# Design review: a nanobody against a MazEF toxin

The target was the mRNA-degrading endonuclease toxin of a MazEF toxin-antitoxin module from Streptomycetaceae.

Target sequence: MTEIQRGSVWRVPTVGRDRTVLVVQHNAVIKHHPGGVACLIIQEVEDARDTLLTVVIEEPVRGAVMASDGHQFRPLRFEQGKCLGYLSAEDMERVNTALRAALDL

Starting nanobody, numbered sequentially like the target: QVQLQESGGGLVQAGGSLRLSCKASGIDVSKYVMTWYRQAPGKERELVALIFPFGFTETVDSVKGRFTISRDNVQNTVYLEMNNLKPEDTAVYYCNALNLSTKVRYWGQGTQVTVSS

Computed backbone of the complex, before any changes:
Amino acid sequence: MTEIQRGSVWRVPTVGRDRTVLVVQHNAVIKHHPGGVACLIIQEVEDARDTLLTVVIEEPVRGAVMASDGHQFRPLRFEQGKCLGYLSAEDMERVNTALRAALDL
Amino acid sequence: QVQLQESGGGLVQAGGSLRLSCKASGIDVSKYVMTWYRQAPGKERELVALIFPFGFTETVDSVKGRFTISRDNVQNTVYLEMNNLKPEDTAVYYCNALNLSTKVRYWGQGTQVTVSS
């Protein structure tokens, strides 16, 4: 199974439906603090609000990453899911910027 | 009424450790972005570490690997575990709570950390 790493995009099973999620937690935290993995939900672009906290991506899937829409998923969810790929360094930096903008820094 | 009370500061030798606590009342820490800031004499206040409601944590590069932020939702308390302390970590440390929806912020009074050689 692909390792759960920051910047990876996964389809994970949840109650009622599958979710596409971006792993945002730092790798050292994932490795050393076994619990929920902090992720942002990736929505359909058509369903997302166009705000300063929204990052539209095209790869590895087309979607809208919303810095305000975070959730934790247990590692088991990823074992039952599928890794779809990674964000580019450029797209991940846009996500980092959106997370910092949520703080109004 | 919202209150954030920092504690756990003090005088410690370089290389030592401290754990700061931020006890909250009037808010649920699990619903806020909780942040530790610090301010050294004559310097601007700077971000040290943060934790989001959904559990994402981050620390600034200068303390990465040495400082860890955590949250205890039962005790309604946020911690900053500080290891391998250096004289440049000397500052007043402040706890901050931010509501992402309303942008309302609450500040604690601060706790002094002094690191001597």

All structures and binding effects here were predicted by computation, not measured.

## Step 1. Gly55Asp/Thr57Asn/Leu100Phe

Gly55Asp/Thr57Asn/Leu100Phe was evaluated, and the resulting nanobody was predicted to bind far more loosely than the starting parent sequence. In CDR2, Gly55 had made a backbone hydrogen bond to target Gln25 and Thr57 had only grazed the surface, while Leu100 in CDR3 had rested on target Ala102. The variant could not be placed reliably, leaving the cause unresolved.

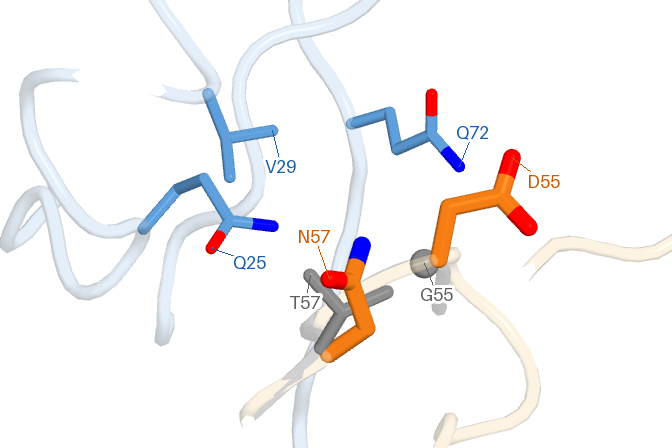
Gly55Asp/Thr57Asn overlaid on the parent pose near target Gln25, Val29 and Gln72, with old side chains gray, new ones orange and target residues blue. The close-ups each come from a single predicted structure, whose polar contacts are dashed; a bond that most other predictions lack is treated as absent in the text.

## Step 2. Phe52Gly

When Phe52Gly was made, predicted binding fell sharply. The CDR2 ring had lain against target Leu103, and no dependable pose remained without it. Lost hydrophobic contact, added loop flexibility or both probably accounted for this.

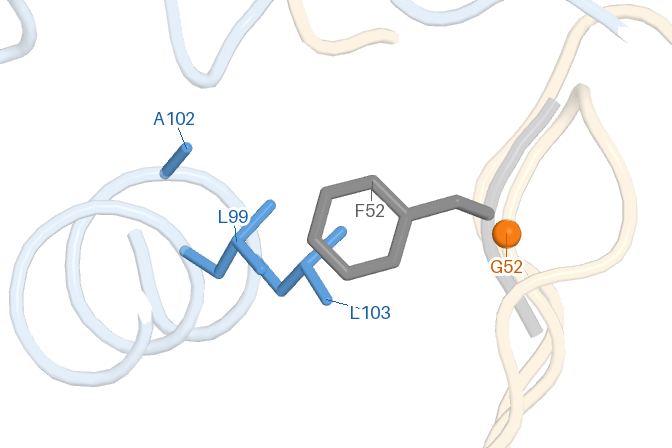
Phe52Gly beside target Leu99, Ala102 and Leu103.

## Step 3. Phe56Tyr/Thr57Leu

What Phe56Tyr/Thr57Leu produced was much tighter predicted binding, and both edits entered the parent sequence. Tyr56 kept the old ring's contacts with target Val24, Gln25, His26 and Leu99. Leu57 packed against the helical target residue Val29, which threonine had only brushed, plausibly a better nonpolar match. Binder framework residue Leu47 also reached target Arg100 and Leu103, while binder Phe52 shifted from target Leu103 to Ala102.

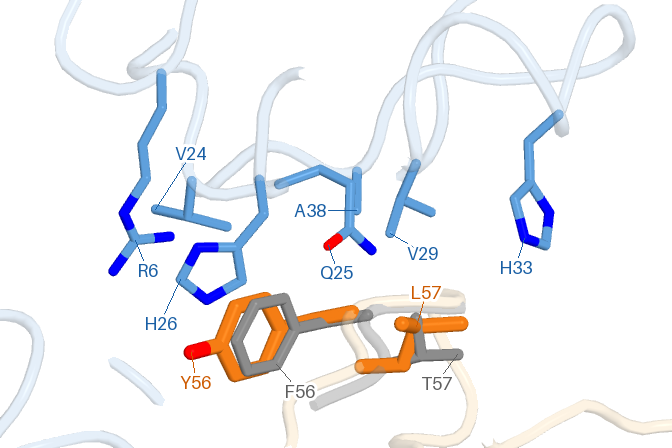
Phe56Tyr/Thr57Leu with target Val24, Gln25, His26 and Val29.

## Step 4. Tyr56Val/Leu57Asn/Thr59Trp

The model suggested that Tyr56Val/Leu57Asn/Thr59Trp left affinity far lower than before. The edits removed the ring beside target Val24 and Leu99, made the partner of target Val29 polar, and added bulk where binder Thr59 had held no steady contact. Any of these could explain why no credible complex emerged.

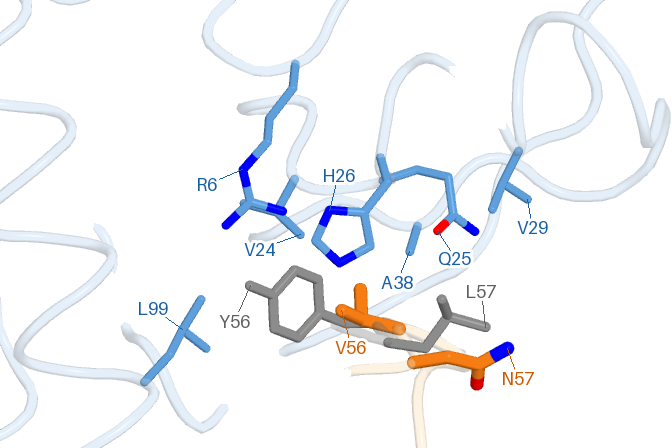
Tyr56Val/Leu57Asn near target Val24, His26, Val29 and Leu99.

## Step 5. Leu57Phe/Arg105Tyr

For Leu57Phe/Arg105Tyr, binding was expected to be much weaker than the parent sequence's. Phe57 retained target Val29 and added packing and a backbone hydrogen bond with His26, but binder Gly55 and Tyr56 lost target Gln25. In CDR3, Tyr105 offered nothing to replace arginine's hydrogen bond to the target Leu103 backbone. The losses apparently outweighed the gains.

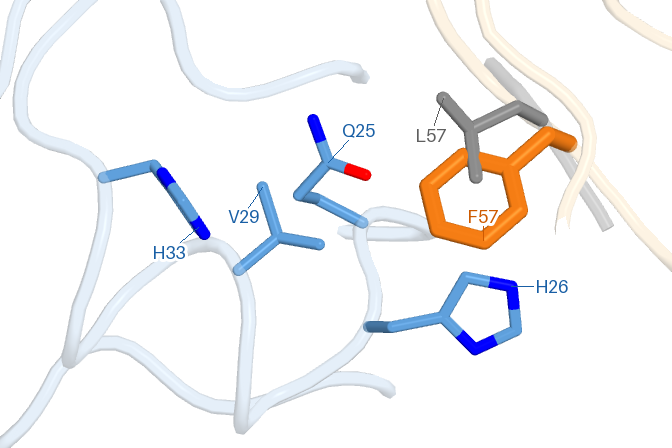
Leu57Phe among target Gln25, His26, Val29 and His33.

## Step 6. Phe54Gln/Leu57Ser

Phe54Gln/Leu57Ser was assessed and gave a far looser predicted binder, with no reliable pose. Phe54 in CDR2 had sat against target Val24, Ala38, Leu40, Gly70 and His71. Glutamine probably suited this largely nonpolar patch poorly, as serine likely did target Val29.

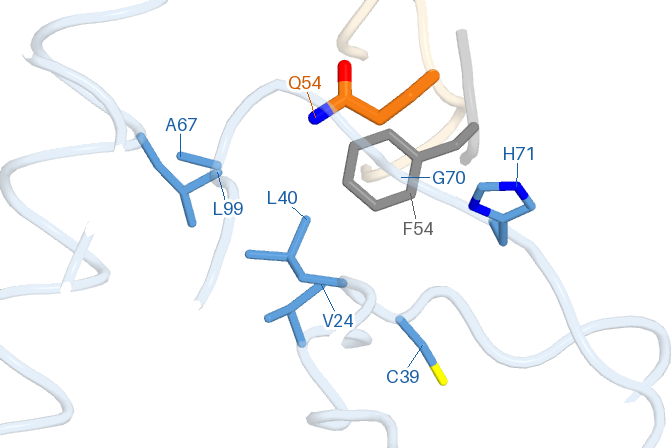
Phe54Gln with target Val24, Leu40, Gly70 and His71.

## Step 7. Thr35Tyr/Tyr56Phe

With Thr35Tyr/Tyr56Phe, computed binding dropped steeply. Tyr35 in CDR1 still only skimmed target Leu103, and Phe56 lost target Leu99. Binder Leu47 and Leu50 came off target Leu103 as binder Phe52 and Leu100 moved onto it. Since Phe56 had reached Leu99 in the starting design, the bulky Tyr35 may have driven this rearrangement, although it was never tested alone.

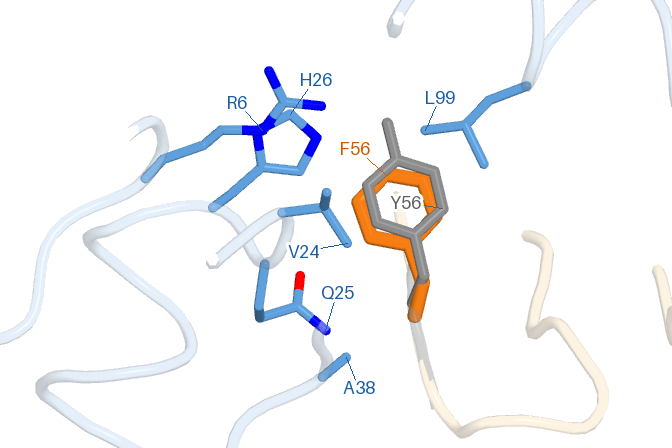
Tyr56Phe beside target Val24, Gln25, His26 and Leu99.

## Step 8. Gly55Ser/Tyr56Ser/Lys103Arg

What Gly55Ser/Tyr56Ser/Lys103Arg yielded was much weaker modelled binding and no trustworthy placement. Serine at 56 was probably too small to replace the ring against target Val24 and Leu99. Binder Gly55's bond to target Gln25, or the packing of CDR3 Lys103 against target Leu105, may also have suffered.

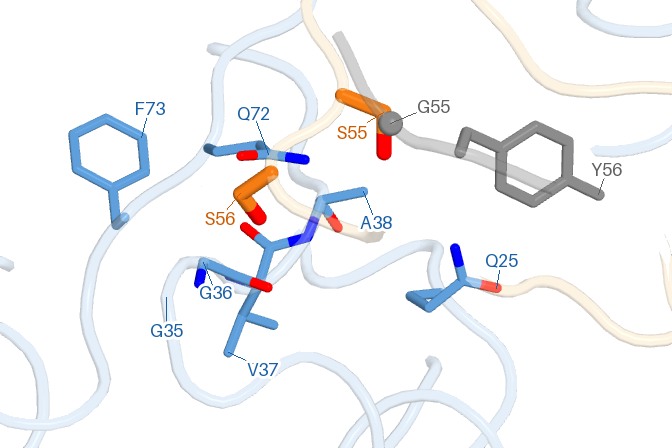
Gly55Ser/Tyr56Ser superimposed on the parent pose near target Gln25, Ala38 and Gln72.

## Step 9. Phe54Ser/Gly55Leu

Modelling indicated that Phe54Ser/Gly55Leu left affinity far below the parent sequence's. No pose was convincing, but serine would be expected to uncover the patch around target Val24 and Leu40. Leucine also added bulk where the binder backbone had met target Gln25.

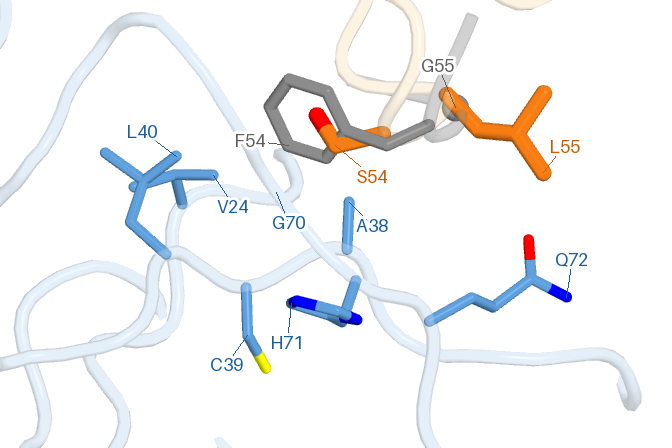
Phe54Ser/Gly55Leu near target Val24, Ala38, Leu40 and Gln72.

## Step 10. Glu58Asp

For Glu58Asp, binding was expected to be stronger than the parent sequence's, and the edit was carried forward. Glutamate in CDR2 had formed a salt bridge with target Arg100. Aspartate instead hydrogen-bonded to and packed against target His26, suggesting that the shorter acid fitted this target loop better while preserving the charge.

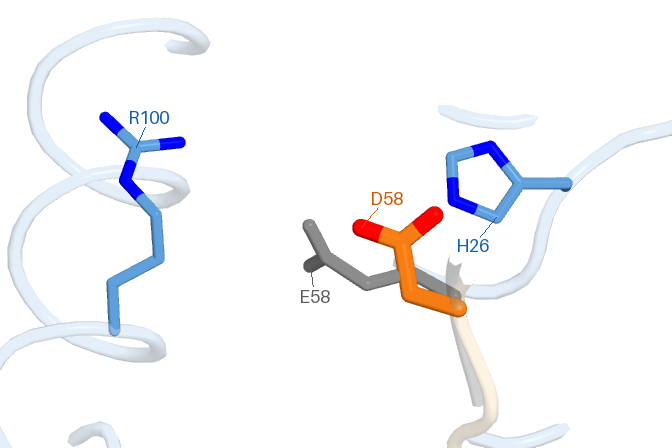
Glu58Asp with target His26 and Arg100.

## Step 11. Phe54Leu/Gly55Ala/Leu98Phe

Phe54Leu/Gly55Ala/Leu98Phe was evaluated, and the result was predicted to bind far more loosely, without a settled pose. All three residues stayed nonpolar, so shape probably mattered. Leu54 may have underfilled the patch around target Leu40, Ala55 strained the loop, or Phe98 in CDR3 crowded target Leu103, where leucine had packed.

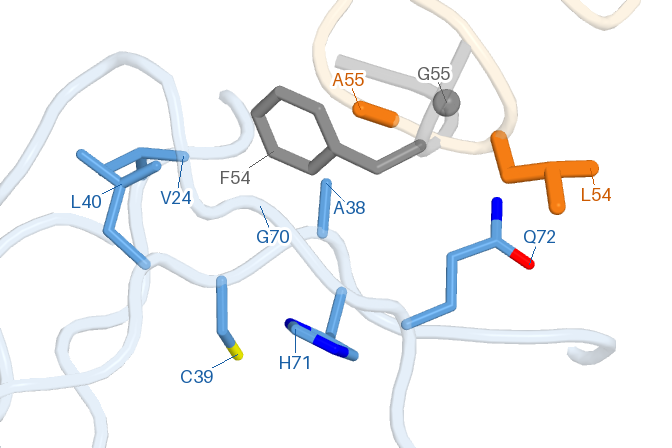
Phe54Leu/Gly55Ala laid over the parent pose beside target Val24, Leu40, His71 and Gln72.

## Step 12. Leu57Gln

When Leu57Gln was introduced, predicted binding went down. Glutamine still lay against target Val29, so the likely cost was pairing a polar amide with a hydrophobic side chain.

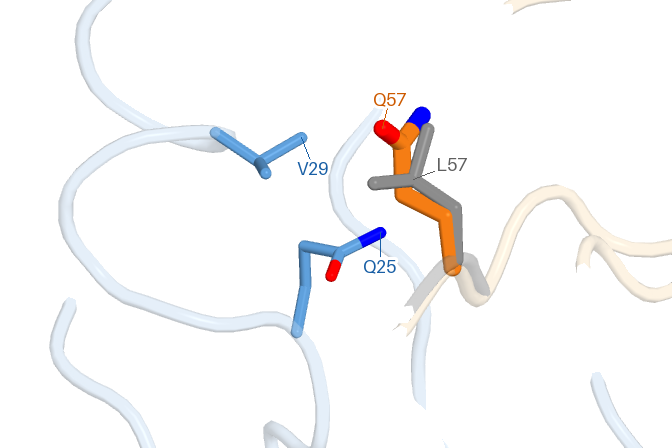
Leu57Gln beside target Gln25 and Val29.

## Step 13. Val33Ala/Phe54Trp/Gly55Asn

What Val33Ala/Phe54Trp/Gly55Asn produced was tighter predicted binding, and all three edits joined the parent sequence. Trp54 kept most of phenylalanine's contacts and reached target Leu99, giving up Cys39 and a backbone hydrogen bond to Gln72. Asn55 preserved the backbone bond to target Gln25 while packing against and hydrogen-bonding to Gln72. Ala33 in CDR1, like valine, scarcely met target Leu103.

Binder Phe52 also returned from target Ala102 to Leu103, and binder Thr59 gained a backbone hydrogen bond to target Arg100. The larger ring and new amide looked complementary, but no edit could be credited alone.

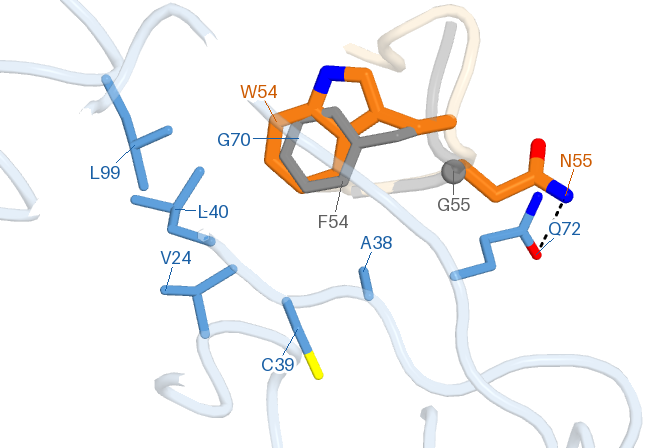
Phe54Trp/Gly55Asn with target Val24, Leu40, Gln72 and Leu99.

## Step 14. Trp54Thr

The model suggested that Trp54Thr left affinity much lower than before, with no dependable complex. Threonine presumably could not span target Val24, Leu40 and Leu99 as the indole had. This single edit gave the clearest evidence for a large side chain at binder position 54.

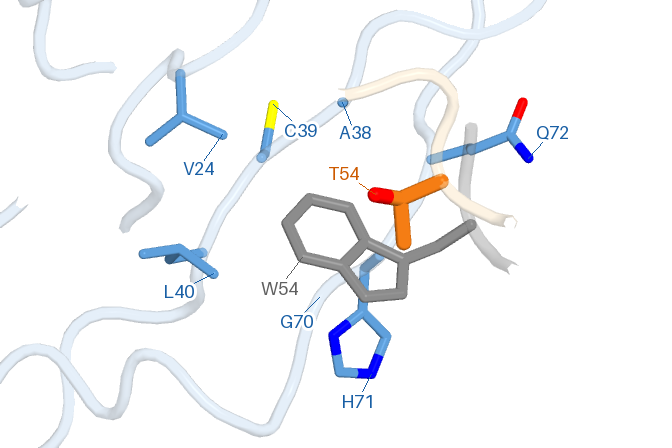
Trp54Thr among target Val24, Ala38, Leu40 and His71.

## Step 15. Asn55Met/Asp58Thr

For Asn55Met/Asp58Thr, expected binding was far weaker than the parent sequence's. Met55 still touched target Gln72 but lost the hydrogen bond to it. Thr58 kept target His26 but lacked the Arg100 salt bridge that Asp58 had by then formed, and binder Thr59 lost its bond to that arginine too. With the packing retained, these polar losses were the likely cause.

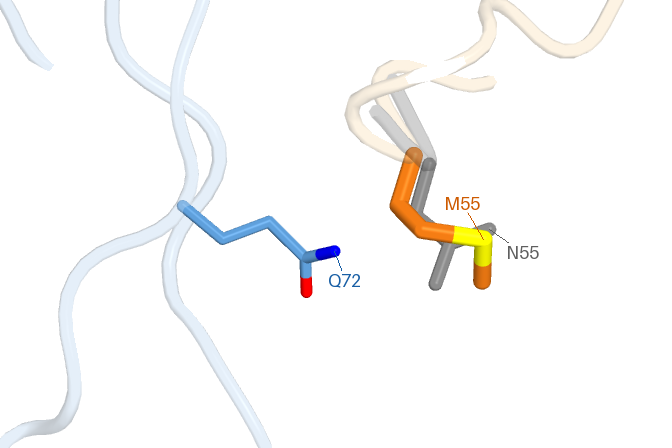
Asn55Met beside target Gln72.

## Step 16. Leu50Val

Leu50Val was assessed and gave a looser predicted binder. In CDR2, valine packed against target Leu103, which leucine had only grazed. However, binder Trp54 exchanged target Val24 and Leu99 for Ser68, and binder Thr59 lost target Arg100, suggesting that the shorter side chain reseated the loop less favorably.

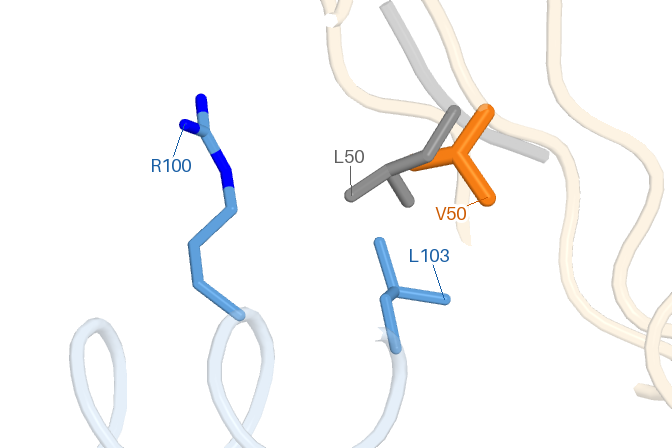
Leu50Val near target Arg100 and Leu103.

## Step 17. Leu57Phe/Leu98Ala

With Leu57Phe/Leu98Ala, modelled binding fell a long way. Phe57 again engaged target His26 as well as Val29, while binder Asn55 lost its hydrogen bonds to target Gln25 and Gln72, and binder Tyr56 left Gln25. The resemblance to step 5 suggested that Phe57 displaced the loop. Ala98 also gave up leucine's contact with target Leu103.

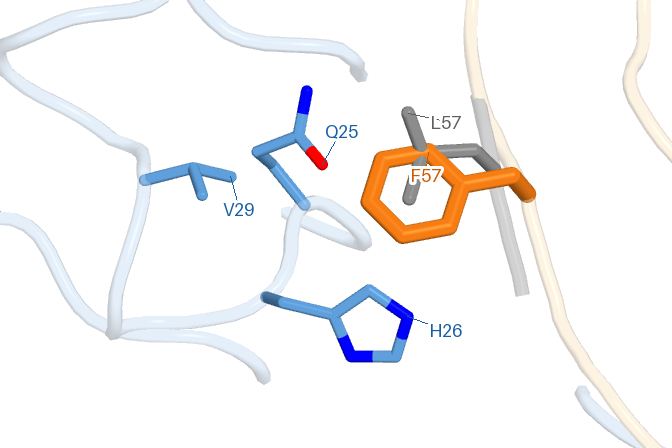
Leu57Phe with target Gln25, His26 and Val29.

## The resulting design

The best design came from step 13 and was predicted to bind far better than the start. It carried Val33Ala/Phe54Trp/Gly55Asn/Phe56Tyr/Thr57Leu/Glu58Asp.

Final sequence: QVQLQESGGGLVQAGGSLRLSCKASGIDVSKYAMTWYRQAPGKERELVALIFPWNYLDTVDSVKGRFTISRDNVQNTVYLEMNNLKPEDTAVYYCNALNLSTKVRYWGQGTQVTVSS

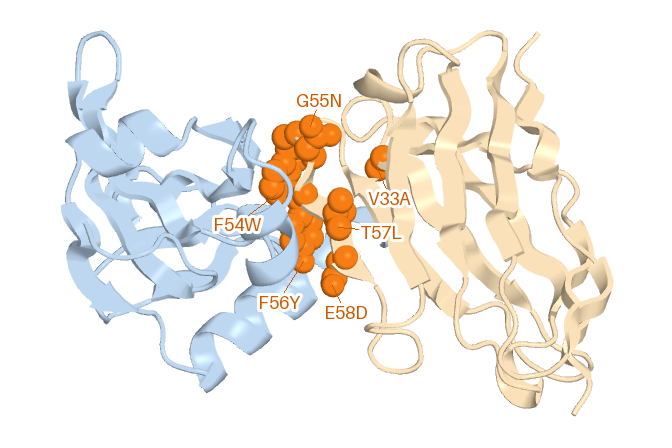
The final complex, with the target pale blue, the binder pale orange and side chains that differ from the start as orange spheres.

## What the target wanted

The predictions favored an interface carried by CDR2. It held a large aromatic at 54 against target Val24, Ala38 and Leu40, another at 56 beside target Val24 and Gln25, and leucine at 57 against target Val29. Among polar contacts, they favored binder Asn55 bonded to target Gln25 and Gln72, and a short acid at 58 meeting target His26 and Arg100. Binder Phe52 and Leu98 supplied hydrophobic cover for target Leu103, whose backbone bonded to binder Arg105.

Single edits argued against shrinking binder positions 50, 52 or 54, or making 57 polar. Phenylalanine at 57, small residues at 56, tyrosine at 35 and loss of the charge at 58 were also disfavored, though each was seen only alongside other edits.